Side-chain changes in a minibinder against proline iminopeptidase

The target is proline iminopeptidase from Bacillales: MQGIISKVNGVSLWHLVQGQGIPIVLLHGGPGAYDYLEPVAELLDDGCFQIIRYEQRGSWRSEKTGPYDIETFIEDLEQLRIHLGLKNWVVCGHSWGASLALAYSTKYHTNVEALIYISGTGVNPAWHADYRTNRLNRMSPTDREKYIYLRSVIETMNGEEKEHTKERLRELSLRTDLFNQDNFNKLPRIDGEFVNNEVNQKVGSECNEYFENEKFKKAISLNKFPSLFIHGETDPRPYNYVKELASNLQNCEFALIPNAGHYPWLDNSDALGKQINKFLSKYVLE

The starting binder is: MSDDYLDNPKFRDFIIRFIKEDIPKLPPDSQILLGLYAVAAIRMVKDGKDPDKAISFLRGEYEDFK

Predicted structure:
């Protein structure tokens, strides 16, 4: 099925609607990437759900026009709901998309049937330091030595040599997002030409201030809709801060996916699918 | 020269202080990792790279671990 482009909130957004039933919207990561969530949609393809995927403002098939900030992305999503004529929906996000799902669901909580938060970072900024250490420790000793050396010399390089070295560094980092290295070529391309760098930098910079804000943390503690927080066991982004966030909410479940990194549908799709479908059966289909 | 990084007083004094004073202020896992960065910076200077860039590299990495 081919998606369509609709103008909502002053921006043209690509979106795709599949199936019939209870609506679920899938929010891709980045920020500034593209819709790589078809495999997640496939885990939900059981005849009970209408699956909505879209590309966020500034991403690939959607219009590349500002402003690029979290509140605008929240309003884009709310206007998409209105455009589609939906009274409420399940909101499911991955990585940055999980952060957006949480922020949207907190502001528009009466429109949210449930929240599914996949591979997010929680609301405690301490995850940044742990993330850096975890990536290095997950590299083989040989790859870690190579990574550190390339970082040490890259600012002595110019032109194509420097760009090639940047790509080498990015590849070494991206491999730590996977439990099974054989999945490397299946990773979504969220780097180089496959990401809108302006969106990534502006929204990424805003994330810390937005999600570590005490007013926001208080608002999320008042949420009553069912929520599922899912994290891969070996994701360099530590699961303890996500588990901490989940432990403070009502009607909330936390699931750790064994033998899986940042993209649990690549490493352990069966476990991911079972957790999501169990949650939806308990809280949404009943 | 086997100790050519010691031929630059600015780098020598920096690396000694970094190892003896800066690294020990960090948690143990960070100390081990920062030690590997110090080795990389020493290698830069031994390979003839600009000592000021080696210092800048270590300062930047230390701030990221802090």
């Amino acid at each position: 099925m081919q998606g369509i482009i609709s103008k909502v909130n002053g921006v043209s957004l690509w979106h795709l609607v599949q199936g019939q039933g209870i609506p679920i919207v899938l929010l891709h990561g980045g920020p500034g990437a593209y819709d790589y969530l078809e495999p997640v949609a496939e885990l939900l393809d059981d005849g009970c759900f209408q699956i909505i995927r879209y590309e966020q403002r500034g991403s690939w098939r959607s219009e590349k026009t500002g402003p690029y900030d979290i509140e605008t992305f929240i309003e884009d999503l709310e206007q998409l709901r209105i455009h589609l004529g939906l009274k409420n929906w399940v909101v499911c996000g991955h990585s940055w998309g999980a952060s957006l799902a949480l922020a949207y669901s907190t502001k528009y909580h009466t429109n949210v049937e449930a929240l599914i938060y996949i591979s997010g970072t929680g609301v405690n900024p301490a995850w940044h330091a742990d993330y850096r250490t975890n990536r290095l420790n997950r590299m083989s000793p040989t790859d870690r030595e190579k990574y550190i050396y390339l970082r040490s010399v890259i600012e002595t390089m110019n032109g194509e040599e420097k760009e090639h070295t940047k790509e080498r560094l990015r590849e070494l980092s991206l491999r730590t997002d996977l439990f099974n290295q054989d999945n490397f070529n299946k990773l979504p391309r969220i780097d180089g030409e496959f990401v809108n760098n302006e969106v990534n930098q502006k929204v990424g910079s805003e994330c810390n201030e937005y999600f570590e804000n005490e007013k926001f943390k208080k608002a999320i503690s008042l949420n009553k809709f069912p929520s599922l927080f899912i994290h891969g066991e070996t994701d360099p982004r530590p699961y303890n801060y996500v588990k901490e966030l989940a432990s403070n909410l009502q009607n909330c479940e936390f699931a750790l996916i064994p033998n899986a990194g940042h993209y649990p549908w690549l490493d352990n799709s069966d476990a991911l699918g079972k957790q999501i479908n169990k949650f939806l059966s308990k809280y949404v289909l009943e | 020269m086997s100790d050519d990084y010691l031929d630059n007083p600015k780098f020598r004094d920096f690396i000694i202080r970094f190892i003896k004073e800066d690294i020990p202020k960090l948690p143990p896992d960070s100390q081990i990792l920062l030690g590997l960065y110090a080795v990389a910076a020493i290698r830069m200077v031994k390979d003839g790279k600009d000592p000021d860039k080696a210092i800048s590299f270590l300062r930047g990495e230390y701030e990221d671990f802090k």

Every structure and binding outcome here comes from computation, not measurement.

1. What R43K/F65N produces in the starting binder is far weaker predicted binding. Originally, R43 in the binder's second helix rests against target Y149, and F65 in the third helix lies against target R132 and L136. The variant cannot be placed reliably on the target. Losing the aromatic ring may matter, but the two changes cannot be judged apart, and both are dropped.

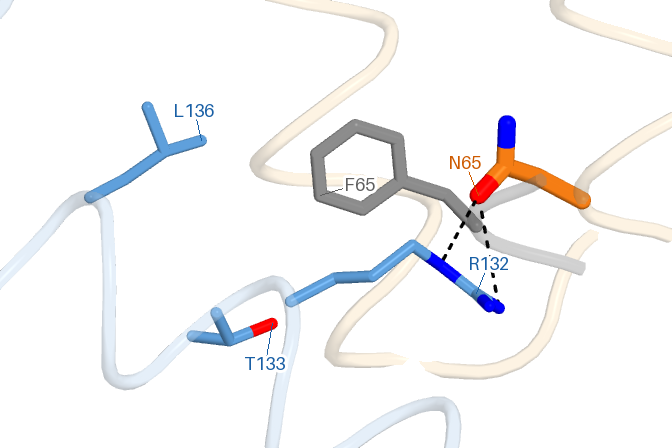
F65N beside target R132, T133 and L136, with the old side chain gray, the new one orange and target residues blue. Only one of the repeated predictions is pictured each time, with dashes for its possible hydrogen bonds; the discussion ignores those that don't recur across predictions.

2. Here Y37F raises predicted binding. Either ring, projecting from the second helix, sits against target L136 and I148. Only the hydroxyl is removed, which suggests that this nonpolar patch prefers a ring with no polar group to accommodate. The variant becomes the running best.

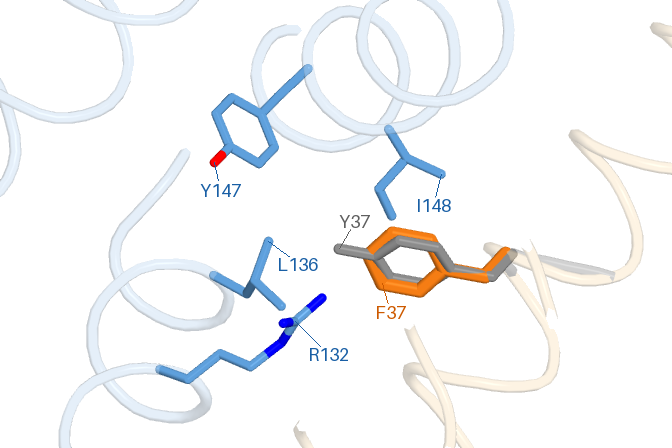
Y37F with target R132, L136, Y147 and I148.

3. For L33Q/A40S, the predicted result is a large loss of binding relative to the running best. In the second helix, L33 nestles against target T133 and L136, while A40 only grazes target I148 and S152. Both changes add polarity near nonpolar target side chains, a possible reason why no dependable bound arrangement emerges. Neither is kept.

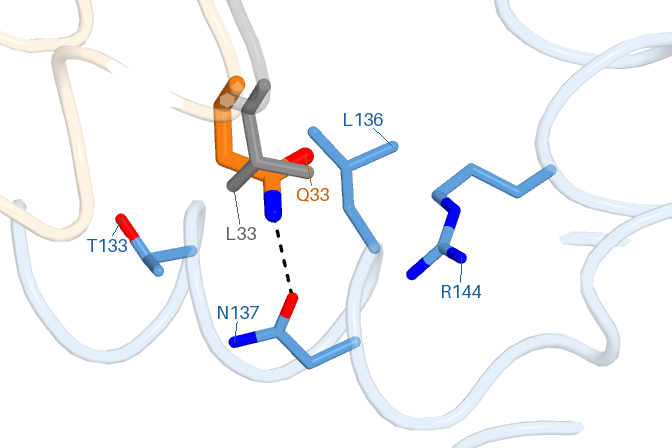
L33Q with target T133, L136, N137 and R144.

4. What E61V/D64E produces is tighter predicted binding. In the third helix, E61 forms salt bridges with target R132 and R151, and D64 pairs with R132. Afterward, V61 merely brushes R151, while E64 takes over the salt bridge to R151, still leans on R132 and adds a backbone hydrogen bond with it. The longer acid may serve both arginines better, though neither change is tested alone. Both carry forward.

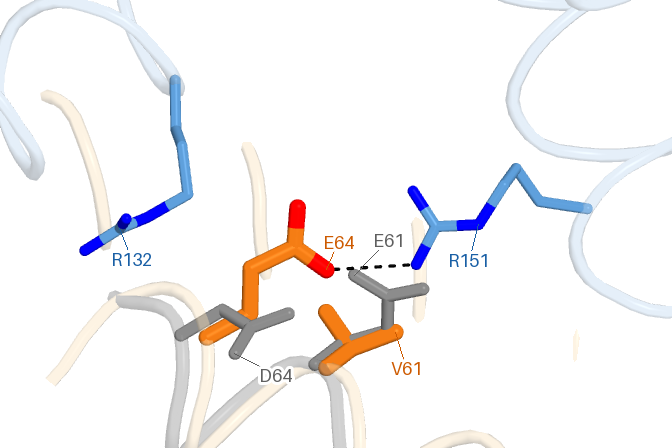
E61V and D64E with target R132 and R151.

5. Here M44S/F57E lowers predicted binding. M44, in the second helix, contacts target S152, and F57, in the third, covers target R151 and S152. Their replacements only skim the surface. Binder L33, L36 and F37 gain contacts with target N137, R144 and R151 respectively, but these apparently do not make up for the lost packing. The running best stands.

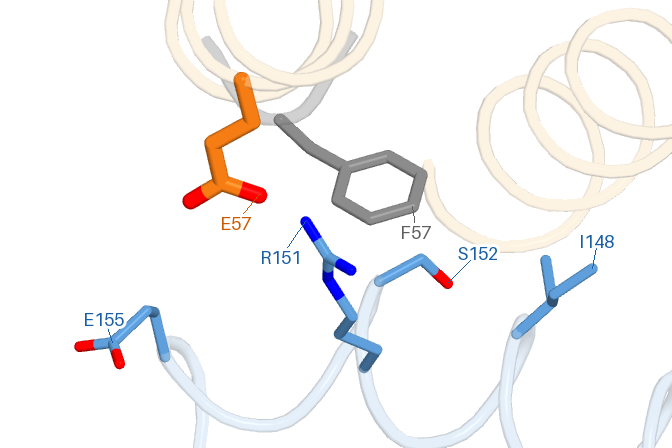
F57E with target I148, R151, S152 and E155.

6. For F57K, the computed result is a steep loss of binding. The ring that lay across target R151 and S152 is gone, and the variant has no trustworthy placement. Lysine probably offers a poorer packing surface and brings a positive charge near the arginine. F57 stays.

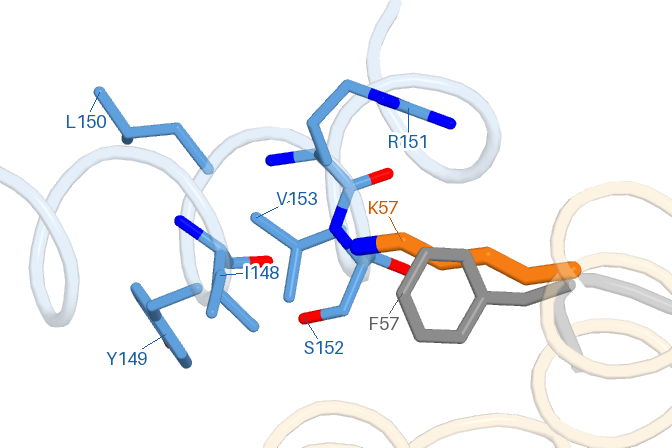
F57K, laid onto the earlier design's pose, with target I148, Y149, R151 and S152.

7. What the reversal F37Y produces is weaker predicted binding. Tyrosine still meets target L136 and I148, but binder E64 loses its packing against target R132. As in variant 2, the hydroxyl appears to be a burden beside this nonpolar patch, and F37 is retained.

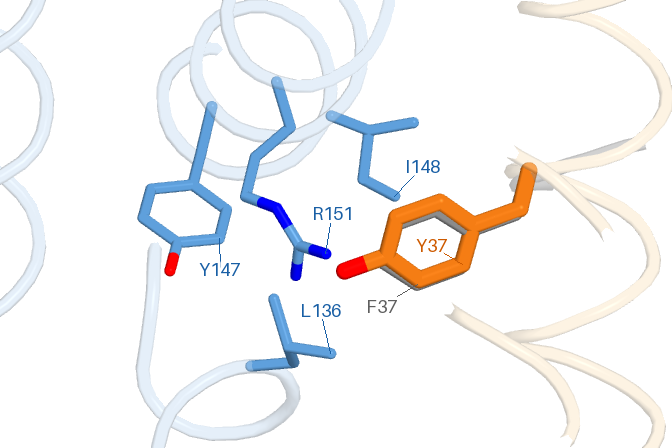
F37Y with target L136, Y147, I148 and R151.

8. Here M44R/F57L sharply lowers predicted binding. R44 reaches target V153 as well as S152, whereas L57 keeps S152 but loses target R151. Binder F37 picks up R151, and F65 picks up target T133, so added contacts do not guarantee a gain. The missing ring, the new positive charge near an arginine-rich surface, or both may be responsible. The pair is discarded.

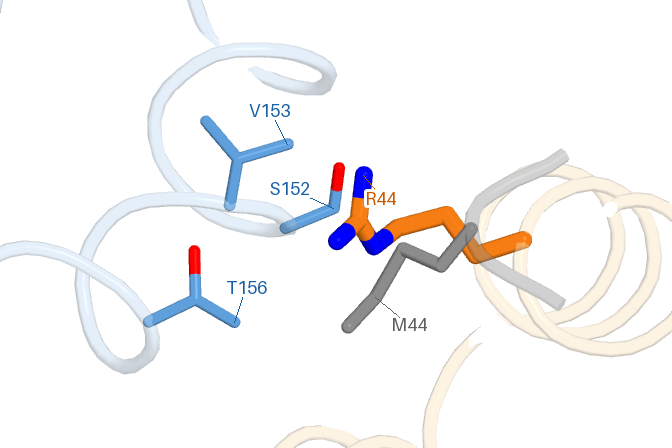
M44R with target S152, V153 and T156.

9. For L33W, the prediction is a large loss of binding against the running best. Leucine fits against target T133 and L136, but with tryptophan no convincing complex forms. The bulky indole may be too large for this spot, despite being hydrophobic. L33 stays.

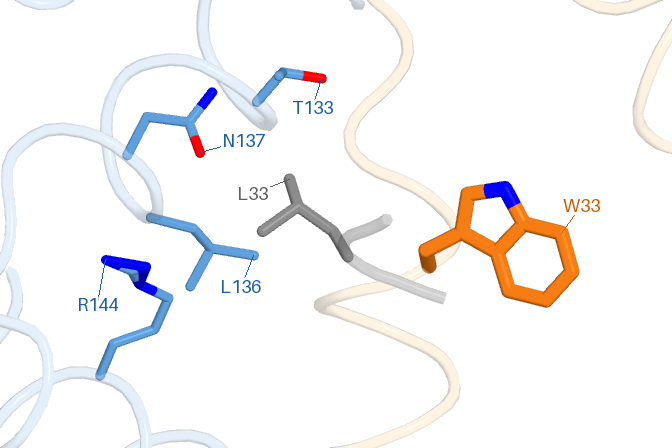
L33W, laid onto the earlier design's pose, with target T133, L136, N137 and R144.

10. What M44N produces is tighter modelled binding. Methionine simply rests on target S152, whereas asparagine forms a hydrogen bond with it, and a short amide plausibly suits this small polar residue better. Binder L33 also gains contact with target N137, and binder K49 with target V153. N44 joins the running best.

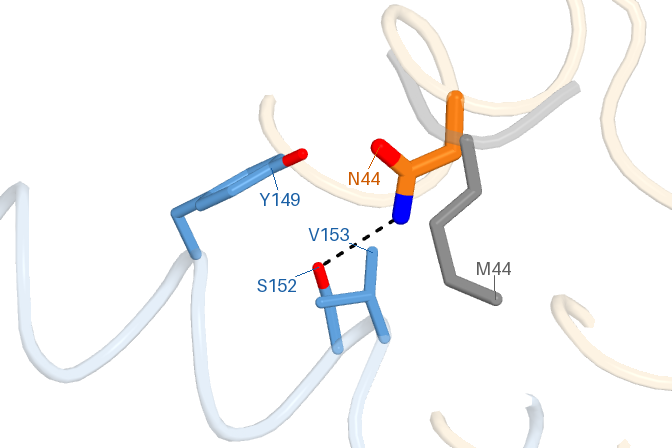
M44N with target Y149, S152 and V153.

11. Here K49L keeps predicted binding about steady. K49, in a binder loop, lies against target V153, while leucine makes only glancing contact with target S152 and T156. The lysine's contact therefore seems to contribute little. With no clear gain, K49 remains.

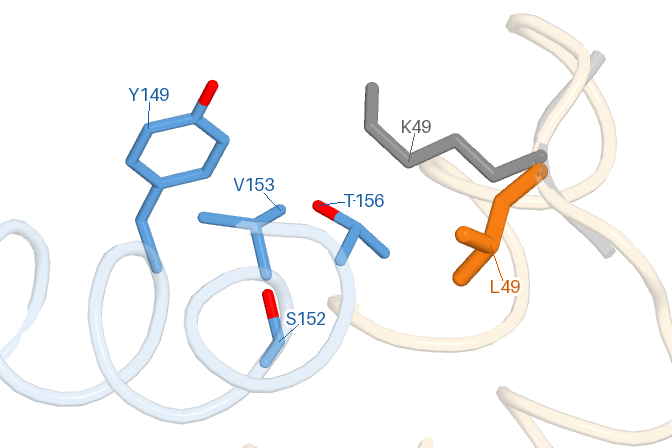
K49L with target Y149, S152, V153 and T156.

12. For S30N, the predicted result is a gain in binding over the running best. Serine and asparagine at this second-helix position both form a hydrogen bond with target T133, and binder L33 loses its contact with target N137. The contacts do not explain the improvement. N30 is carried forward.

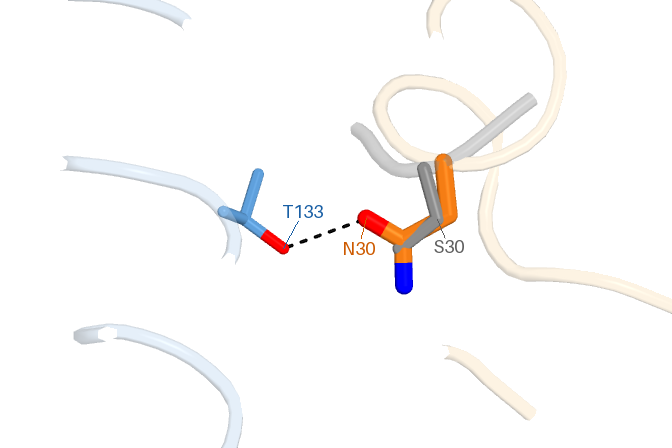
S30N with target T133.

13. What L33G/N44V produces is much weaker predicted binding. Lacking a side chain, G33 loses target T133 and scarcely reaches L136. V44 touches target V153 but gives up the hydrogen bond to S152. Elsewhere, binder K49 leaves V153 and F37 gains target R151. Either change could account for the decline, and neither is kept.

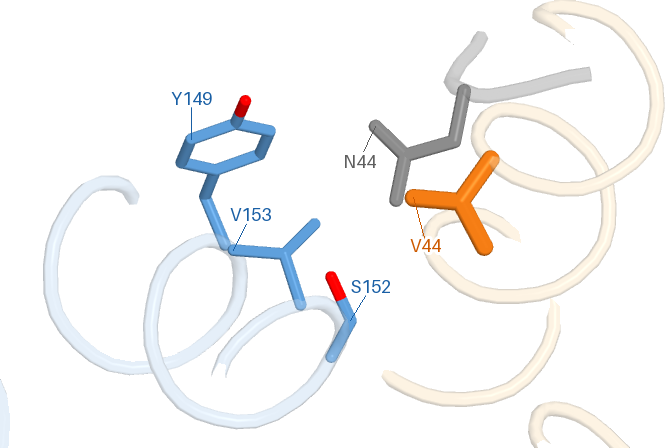
N44V with target Y149, S152 and V153.

14. Here E64K greatly lowers predicted binding. Glutamate engages target R132 and forms a salt bridge with target R151, whereas the lysine variant finds no reliable position on the target. Repulsion from the two arginines is a likely contributor. E64 stays.

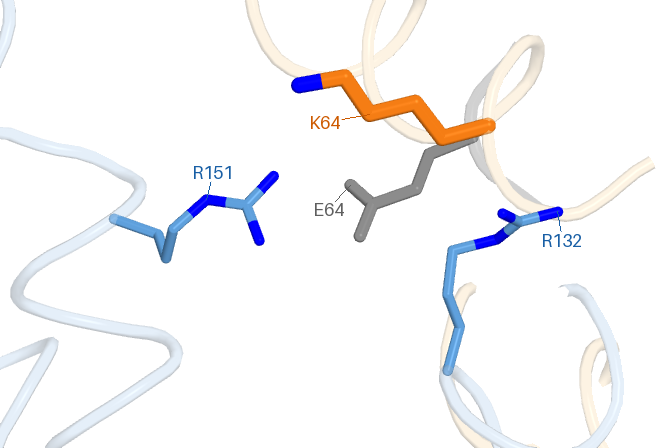
E64K, laid onto the earlier design's pose, with target R132 and R151.

15. For E64F, the computed result is a large loss of binding, with no well-defined complex. Phenylalanine can lie against arginine but cannot replace the salt bridge to target R151. Since a neutral residue also fares badly, the acid itself appears valuable, beyond simply avoiding repulsion. The running best is unchanged.

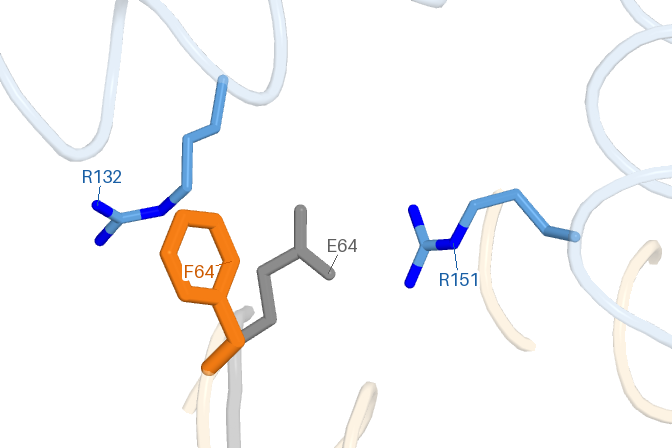
E64F, laid onto the earlier design's pose, with target R132 and R151.

16. What F65H produces is far weaker predicted binding. Histidine keeps contact with target R132 but trades target L136 for T133, while binder N44 gains a hydrogen bond to the backbone of target S152. The smaller, more polar ring probably sacrifices important hydrophobic packing with L136. F65 is retained.

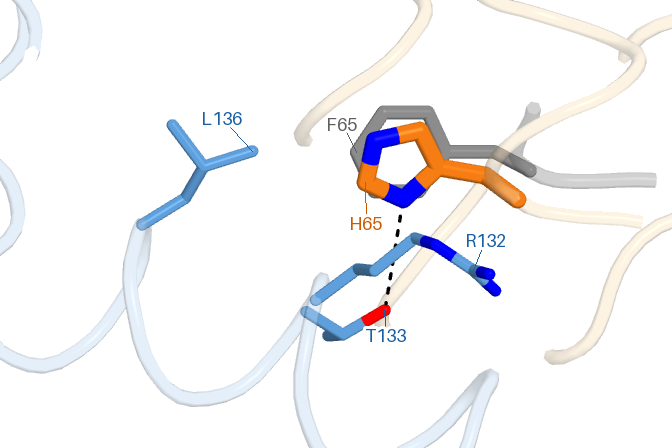
F65H with target R132, T133 and L136.

The overall best is variant 12, which carries S30N/Y37F/M44N/E61V/D64E and is predicted to bind far better than the start, with a confidently modelled interface. Its sequence is: MSDDYLDNPKFRDFIIRFIKEDIPKLPPDNQILLGLFAVAAIRNVKDGKDPDKAISFLRGVYEEFK

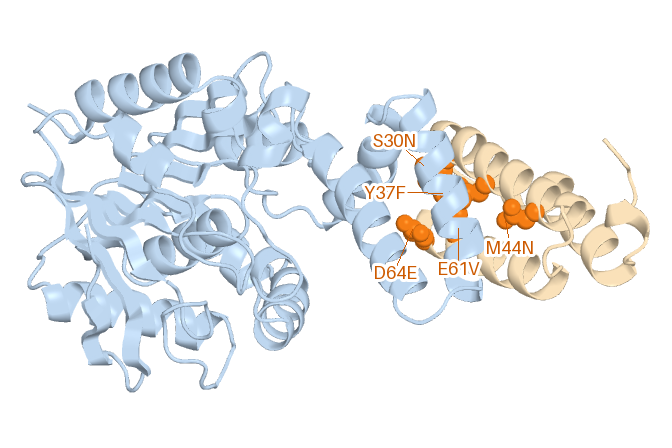
The whole final complex, with the target pale blue, the binder pale orange and side chains that differ from the start as orange spheres.

Against this target, the predictions favor well-fitted nonpolar side chains over target L136 and I148: leucine at binder position 33 and phenylalanine at 37 and 65, alongside L36, which is never varied. They also favor phenylalanine at 57, across target R151 and S152, and glutamate at 64, accompanied by valine at 61, to engage target R132 and R151. Asparagines at binder positions 30 and 44 supply hydrogen bonds to target T133 and S152, while loop position 49 accepts lysine or leucine.

The predictions disfavor lysine at binder positions 57 and 64 near the target's arginines, loss of the acid at 64, tryptophan's bulk at 33, and more polar rings at 37 and 65.